The starting design was a 94-residue minibinder modelled against a DUF3718 domain-containing protein from Alteromonadaceae.

Target sequence: MLKIVKTSLVIATATLAFTGTAHANVEEALANICNIVTADDKGELRKKIRSVESDYRLKLHDYYSGISCNGQSLIRTAIENNAVEVGTLLVKKMPSKELQAPEKDGKTLQAWISENGHQSHAIASVLEGRL

Starting binder: SPPVILALADLGDGTRVLQLRMSERQFLRFYEENRDLFERAERALAAGEAHPDPPGIKITVVERDGRYDVTITVYKDEELFRDVLARALQFIQQ

Computed backbone of the complex, before any changes:
């Protein structure tokens, strides 16, 4: 059974003591990442990853599985948009274990690449080197 | 309006906190989609564990005027927190 605790904004005030920036902007920050990936903007992607880590203490692998761009993971989005620079950066920054894990639809990146005819994509070649 | 993350904190001692705000309809959906997390938190609460050492999870729900604030606190379990965060981010994007 859920415990419903009626508390004032005091809890929210206490959480402000954690960091000055650990508040309502994380959705906006992460929503922009889809646009950055679609545009193949490697410099902006690096900056975004660094700012999210600085502001929210989240590394790429902490939020990768929670982000969907038109129903696709960040690496799949990069492949679909031929965003070779950001796709390469993403594959190189993700832990090898995470690159091998089933994604949201239960398919690994390798399986999805094979099923969608992306075996010759530059990002797919980079992925192979990381497995 | 869509659900939002009000707070995301790392307390430095292995405690991670995520706070969400949502409507009642959204909360019912969030609860049903994440029943396993709520049941885990209920079991921990029933056992009298307050910030347990082994890893644990606490969920606090505060309702005011149809607005639901859900606070999820994860103790010393980075994989569980990553799962909680992924669920929250997916929920917001629905």
């Amino acid at each position: 059974m859920l415990k419903i605790v009626k508390t004032s904004l005091v809890i929210a005030t206490a959480t402000l003591a954690f960091t000055g920036t650990a508040h309502a902007n994380v959705e906006e920050a992460l929503a922009n990442i889809c646009n950055i990936v679609t545009a193949d903007d490697k410099g902006e992607l690096r900056k975004k990853i660094r700012s999210v880590e600085s502001d929210y203490r989240l590394k790429l692998h902490d939020y990768y599985s929670g982000i969907s761009c038109n129903g696709q993971s960040l690496i799949r989005t990069a492949i679909e948009n031929n965003a070779v620079e950001v796709g390469t950066l993403l594959v190189k920054k993700m832990p090898s274990k995470e690159l091998q894990a089933p994604e949201k639809d239960g398919k690994t990146l390798q399986a999805w690449i094979s099923e969608n005819g992306h075996q010759s994509h530059a990002i797919a070649s980079v992925l192979e080197g990381r497995l | 309006s869509p659900p939002v993350i009000l707070a995301l904190a790392d307390l430095g001692d292995g405690t991670r906190v995520l706070q969400l705000r949502m409507s009642e309809r959204q909360f019912l959906r969030f609860y049903e989609e994440n029943r396993d997390l709520f049941e885990r938190a209920e079991r921990a609460l029933a056992a009298g564990e307050a910030h347990p050492d082994p890893p644990g999870i606490k969920i606090t729900v505060v309702e005011r005027d149809g607005r639901y604030d859900v606070t999820i606190t994860v103790y010393k379990d980075e994989e569980l927190f990553r799962d909680v965060l992924a669920r929250a981010l997916q929920f917001i994007q629905q």

On the binder's first strand, I5 lay against target V26 and E27, and L8 against target Y56 and L58. On its second helix, R82 formed a salt bridge with target D62, while L85 and L89 covered a largely nonpolar patch including target L30, L58 and Y63. Its first helix met the target's N-terminus.

All structures and binding effects described here were computed, and only experiments could confirm them. Each variant was made from the best design so far, the incumbent. Residues belong to the binder unless marked as the target's.

## Variant 1: positions 4, 8 and 73

With V4→I/L8→V/T73→I, predicted affinity fell sharply. The edits shortened the side chain that had reached target Y56 and L58, and changed a loop residue and a fourth-strand residue with little or no contact. No reliable pose emerged, so the cause remained unclear.

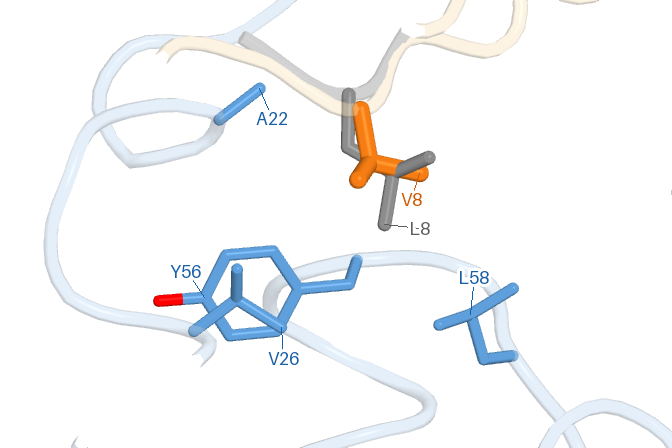
L8→V laid onto the earlier pose near target A22, V26, Y56 and L58, with the old side chain gray, the new one orange and target residues blue. In every panel, a dashed line is a polar contact in that particular model; the description keeps to bonds found in a majority of the models.

## Variant 2: positions 4 and 5

V4→I/I5→S came out ahead in the prediction and became the incumbent. Position 4 still only brushed target E27, and serine gave up I5's packing and backbone hydrogen bond. However, the binder shifted, and L6 formed backbone hydrogen bonds with target N25 and V26. This strand-like pairing plausibly outweighed the lost contacts.

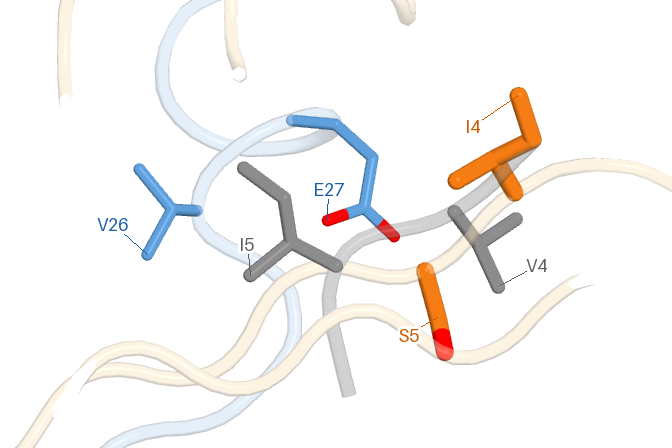
V4→I/I5→S beside target V26 and E27.

## Variant 3: positions 5, 11 and 49

S5→E/L11→P/E49→R left predicted affinity about the same. Glutamate grazed target E27 as serine had, and loop positions 11 and 49 stayed off the target. The pose shifted, trading F81's contact with target L58 for others at target L9 and L16.

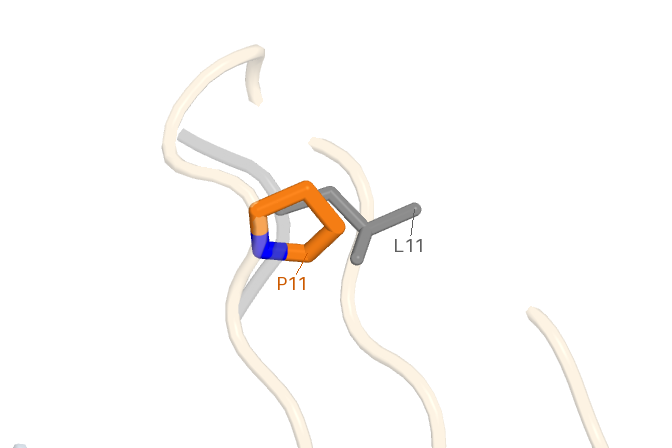
L11→P, with the old binder laid onto the new pose and no target residue close enough to draw.

## Variant 4: positions 5, 6 and 7

The modelled interface deteriorated badly with S5→R/L6→Q/A7→Y. Arginine found no steady partner, glutamine lacked L6's backbone bonds and packing, and tyrosine met target H23 where alanine had met target A24. Contacts with target L58 and Y63 were also lost as the binder moved, suggesting that the strand pairing helped position the rest of the interface.

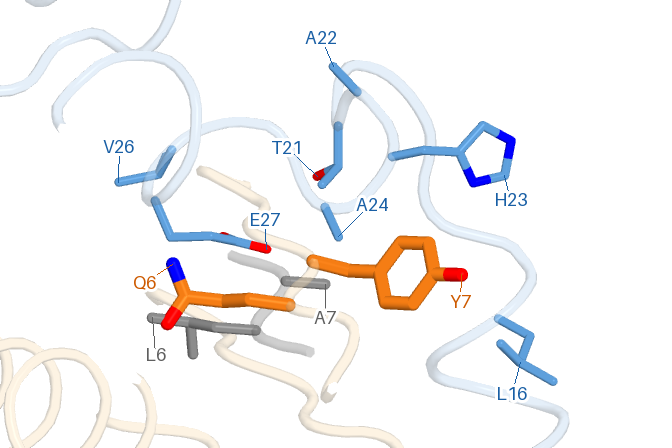
L6→Q/A7→Y along target H23, A24, V26 and E27.

## Variant 5: positions 9 and 86

A9→Q/A86→D was expected to hurt. On the first strand, Q9 exchanged alanine's contact with target A22 for target F18 and a hydrogen bond to target A17. On the second helix, D86 bonded to target S65 and G66, which alanine had only skimmed. F81 and L85 lost packing in the shifted pose, and new polar bonds, which must compete with water, may not have repaid that loss.

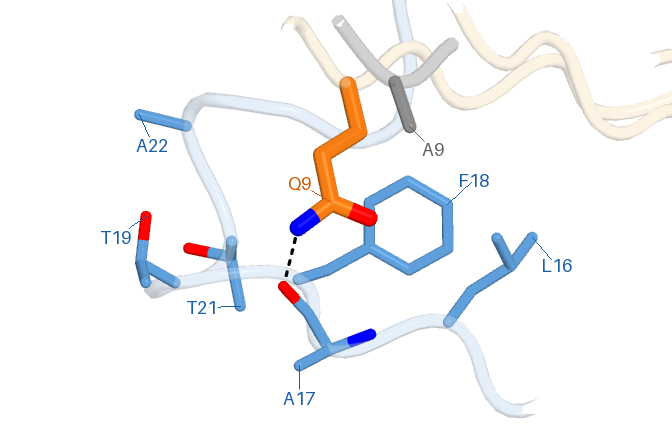
A9→Q near target A17, F18 and A22.

## Variant 6: positions 7, 63 and 89

Predicted affinity was far lower for A7→G/E63→R/L89→F, which could not be placed with confidence. Previously, A7 had touched target A24, third-strand E63 had paired with the backbone of target V5, and L89 had nestled against target L30, Y63 and G66. A floppier strand, a reversed charge or a crowded helix could each have contributed.

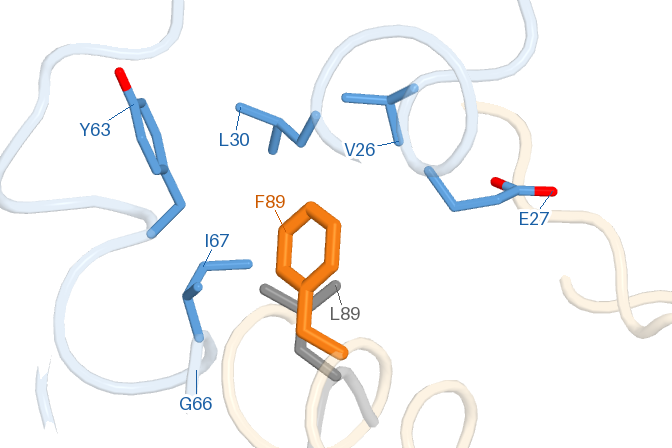
L89→F among target V26, L30, Y63, G66 and I67.

## Variant 7: position 8

With L8→V alone, predicted affinity rose, giving a new incumbent. Valine kept the backbone bond to target H23 and contact with target V26, but leaned on target Y56 instead of L58 as the pose adjusted. Its β-branched side chain favors extended strands, which may have suited the pairing. Variant 1 had included the same edit with different companions and before that pairing appeared, so context probably mattered.

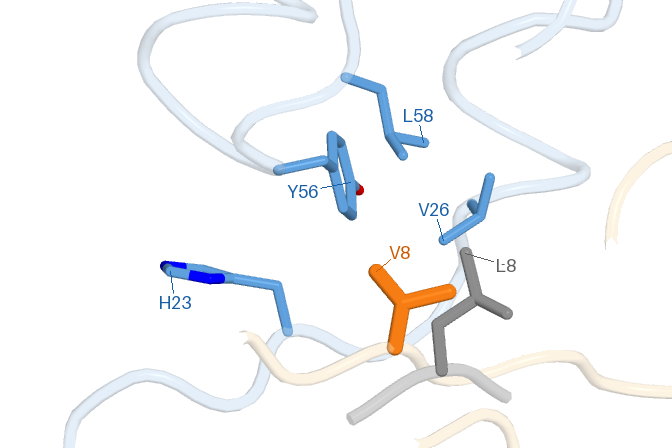
L8→V beside target H23, V26, Y56 and L58.

## Variant 8: positions 5, 28 and 64

S5→T/L28→R/R64→E made little difference to the prediction. Position 5 remained marginal at target E27, and third-strand position 64 stayed clear of the target. On the first helix, arginine lost L28's contact with target L2, which was apparently dispensable.

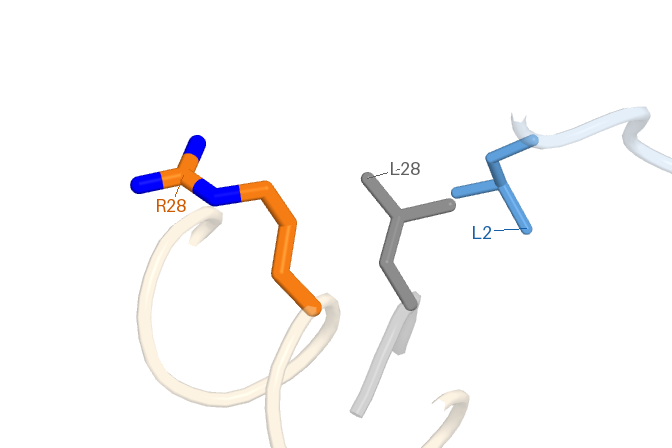
L28→R near target L2.

## Variant 9: positions 6, 8 and 10

L6→F/V8→L/D10→H came out behind in the prediction. F6 preserved leucine's contacts, and in the loop H10 stayed against target R57 while adding a hydrogen bond to target Y56. However, L8 traded target V26 and Y56 for L58, A7 left target A24, and R16 lost its bond to target R57. Undoing the valine edit may explain part of the decline.

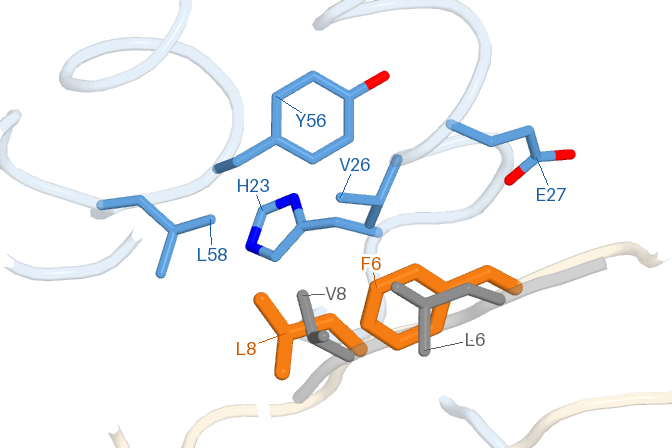
L6→F/V8→L against target H23, V26, E27, Y56 and L58.

## Variant 10: positions 6, 9 and 16

After L6→I/A9→L/R16→F, predicted affinity fell steeply, and no dependable pose remained. L6 had paired with the target's backbone, A9 had rested on target A22, and second-strand R16 had bonded to the backbone of target R57. A phenylalanine side chain cannot make that bond, though its effect was not separated from the others.

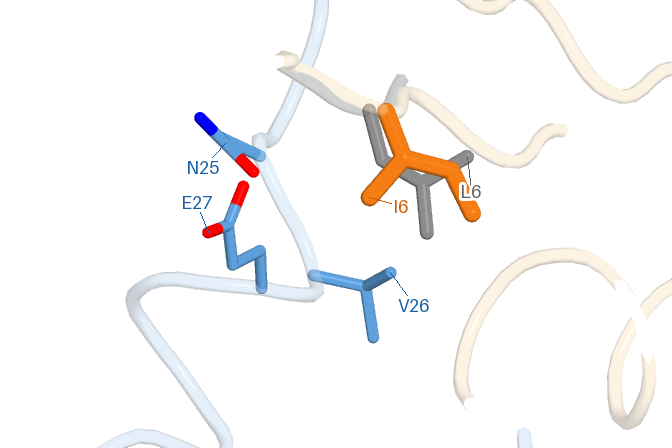
L6→I beside target N25, V26 and E27.

## Variant 11: position 11

L11→P on its own left the modelled interface about level. Leucine had made no steady contact and proline only brushed target T19, so this loop seemed to tolerate a stiffer backbone without benefiting.

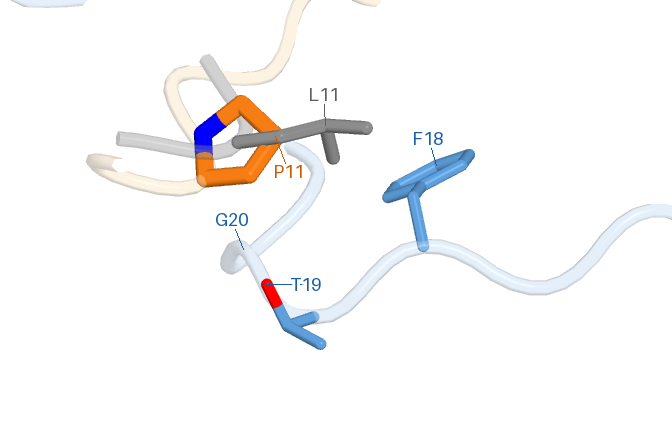
L11→P near target F18, T19 and G20.

## Variant 12: position 45

Predicted affinity held steady with L45→A. Trimming this first-helix side chain removed only a glancing contact with target I11, which had probably contributed little.

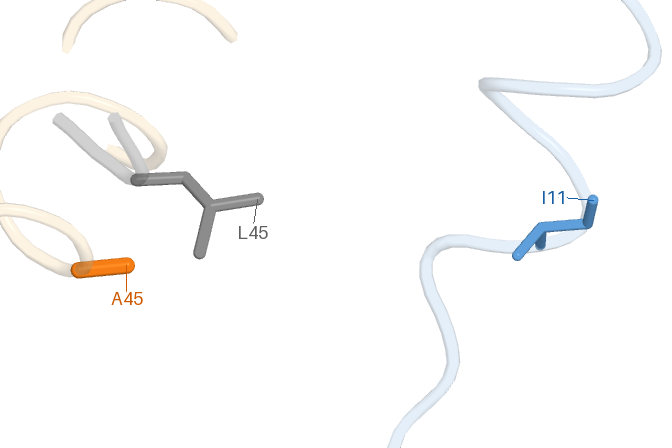
L45→A near target I11.

## Variant 13: position 9

A9→P lowered predicted affinity. Proline left target A22 and merely grazed target T19. Nearby, L6 and V8 lost backbone bonds to target N25 and H23, and A7 lost target A24. Proline's ring restricts the backbone and likely distorted the strand, a cost that a new salt bridge from D10 to target R57 did not offset.

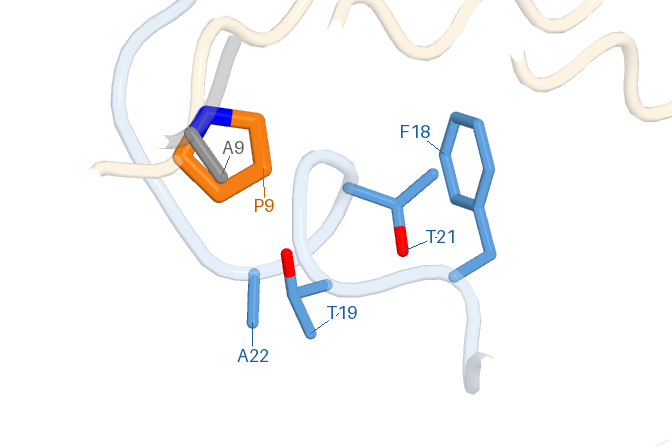
A9→P among target F18, T19, T21 and A22.

## Variant 14: positions 10, 11 and 33

The modelled interface improved with D10→W/L11→P/E33→Q, and all three edits passed into the incumbent. Aspartate had lain against target R57, whereas tryptophan spread across target H23, Y56 and R57. A broad ring suits such aromatic and arginine neighbors. P11, neutral by itself earlier, skimmed target T19, and first-helix position 33 stayed off the target. The wider packing offered a plausible explanation, although D10→W was never tested alone.

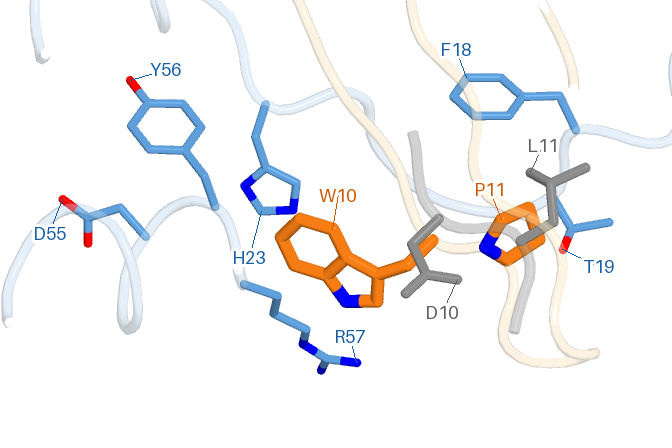
D10→W/L11→P near target T19, H23, Y56 and R57.

## Variant 15: positions 6, 27 and 89

L6→I/F27→L/L89→F came out far behind in the prediction. I6 lost the backbone bond to target N25, and first-helix position 27 moved from target L9 to L2. F89 additionally reached target V26 and I67, but F81 lost target L58. The larger ring may have disturbed the helix's fit, though the reduced strand pairing could also have been responsible.

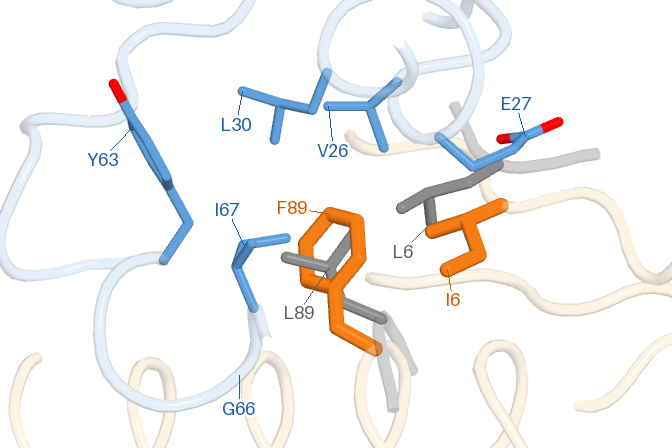
L6→I/L89→F among target V26, E27, L30, Y63, G66 and I67.

## Variant 16: positions 10, 31 and 42

Predicted affinity was lower with W10→I/Y31→F/E42→Q. Isoleucine gained a backbone hydrogen bond to target R57 but no longer covered target H23 or Y56, and V8 also lost target Y56. On the first helix, F31 added target V5 and Q42 grazed target I11. The losses were consistent with a role for the large ring at position 10.

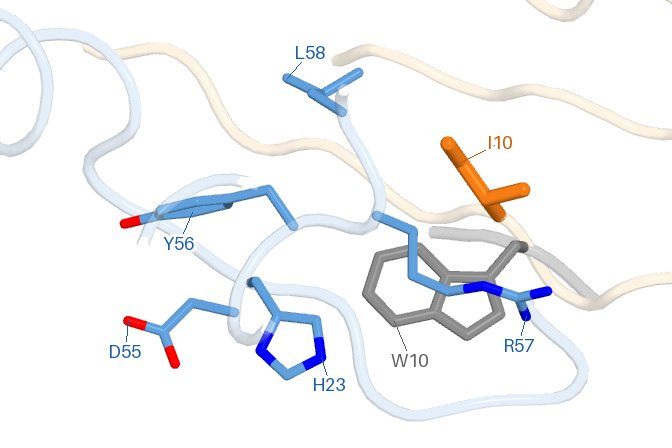
W10→I beside target H23, Y56 and R57.

## Variant 17: position 45

L45→I produced no appreciable change in predicted affinity. Neither side chain held a steady target contact, in keeping with the indifference to alanine here.

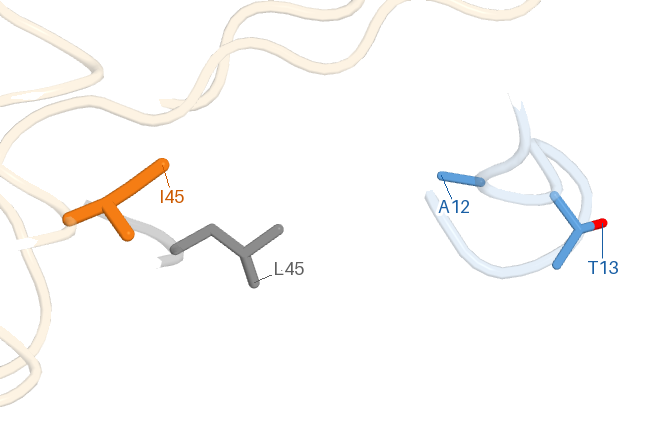
L45→I near target A12 and T13.

## Variant 18: position 9

A9→L was expected to hurt. In this incumbent, alanine sat against target F18; leucine found no steady contact, and V8 lost target Y56. Together with the glutamine and proline variants, this suggested that the strand sat best with a small residue here.

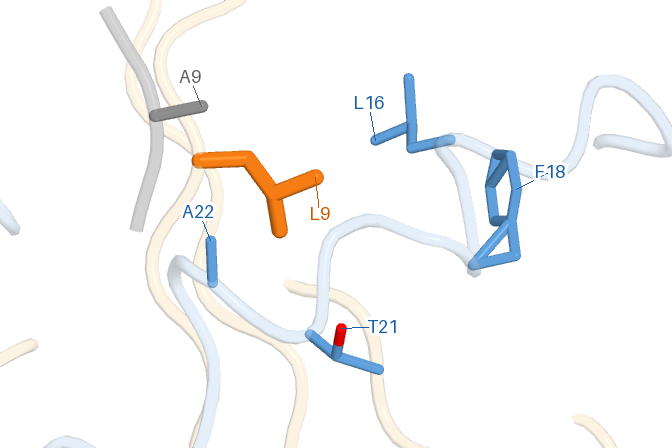
A9→L among target L16, F18, T21 and A22.

## The final design and what the target wants

The best design was variant 14, carrying V4→I/I5→S/L8→V/D10→W/L11→P/E33→Q. It came out far ahead of the start in the prediction, with a confidently modelled interface.

Final binder: SPPISLAVAWPGDGTRVLQLRMSERQFLRFYEQNRDLFERAERALAAGEAHPDPPGIKITVVERDGRYDVTITVYKDEELFRDVLARALQFIQQ

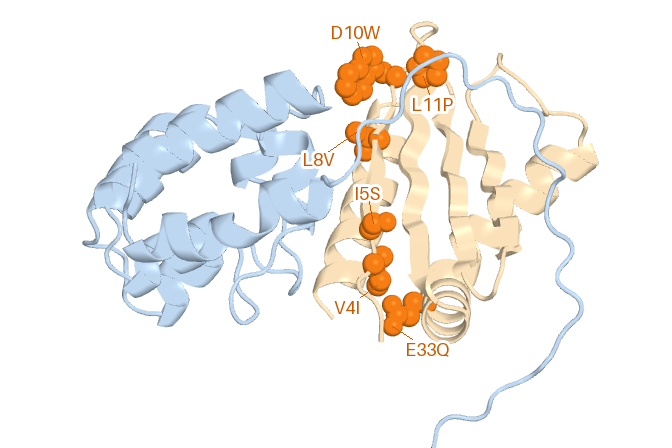
The whole final complex, with the target pale blue, the binder pale orange and side chains that differ from the start as orange spheres.

The predictions favored a first strand whose backbone paired with target H23, N25 and V26, carrying leucine at 6, valine at 8 and small alanines at 7 and 9. They appeared to favor a broad aromatic at 10 against target H23, Y56 and R57, with R16 bonding to the nearby backbone. The second helix supplied the other main surface: hydrophobic F81, L85 and L89 over target L30, L58 and Y63, and positively charged R82 opposite target D62.

The predictions argued against proline or bulkier residues at 9, and against edits that loosened the strand pairing. Isoleucine or glutamine at 6 and phenylalanine at 89 were also suspect, though tried only alongside other edits. Peripheral positions such as 11 and 45 tolerated change but offered no predicted gain on their own.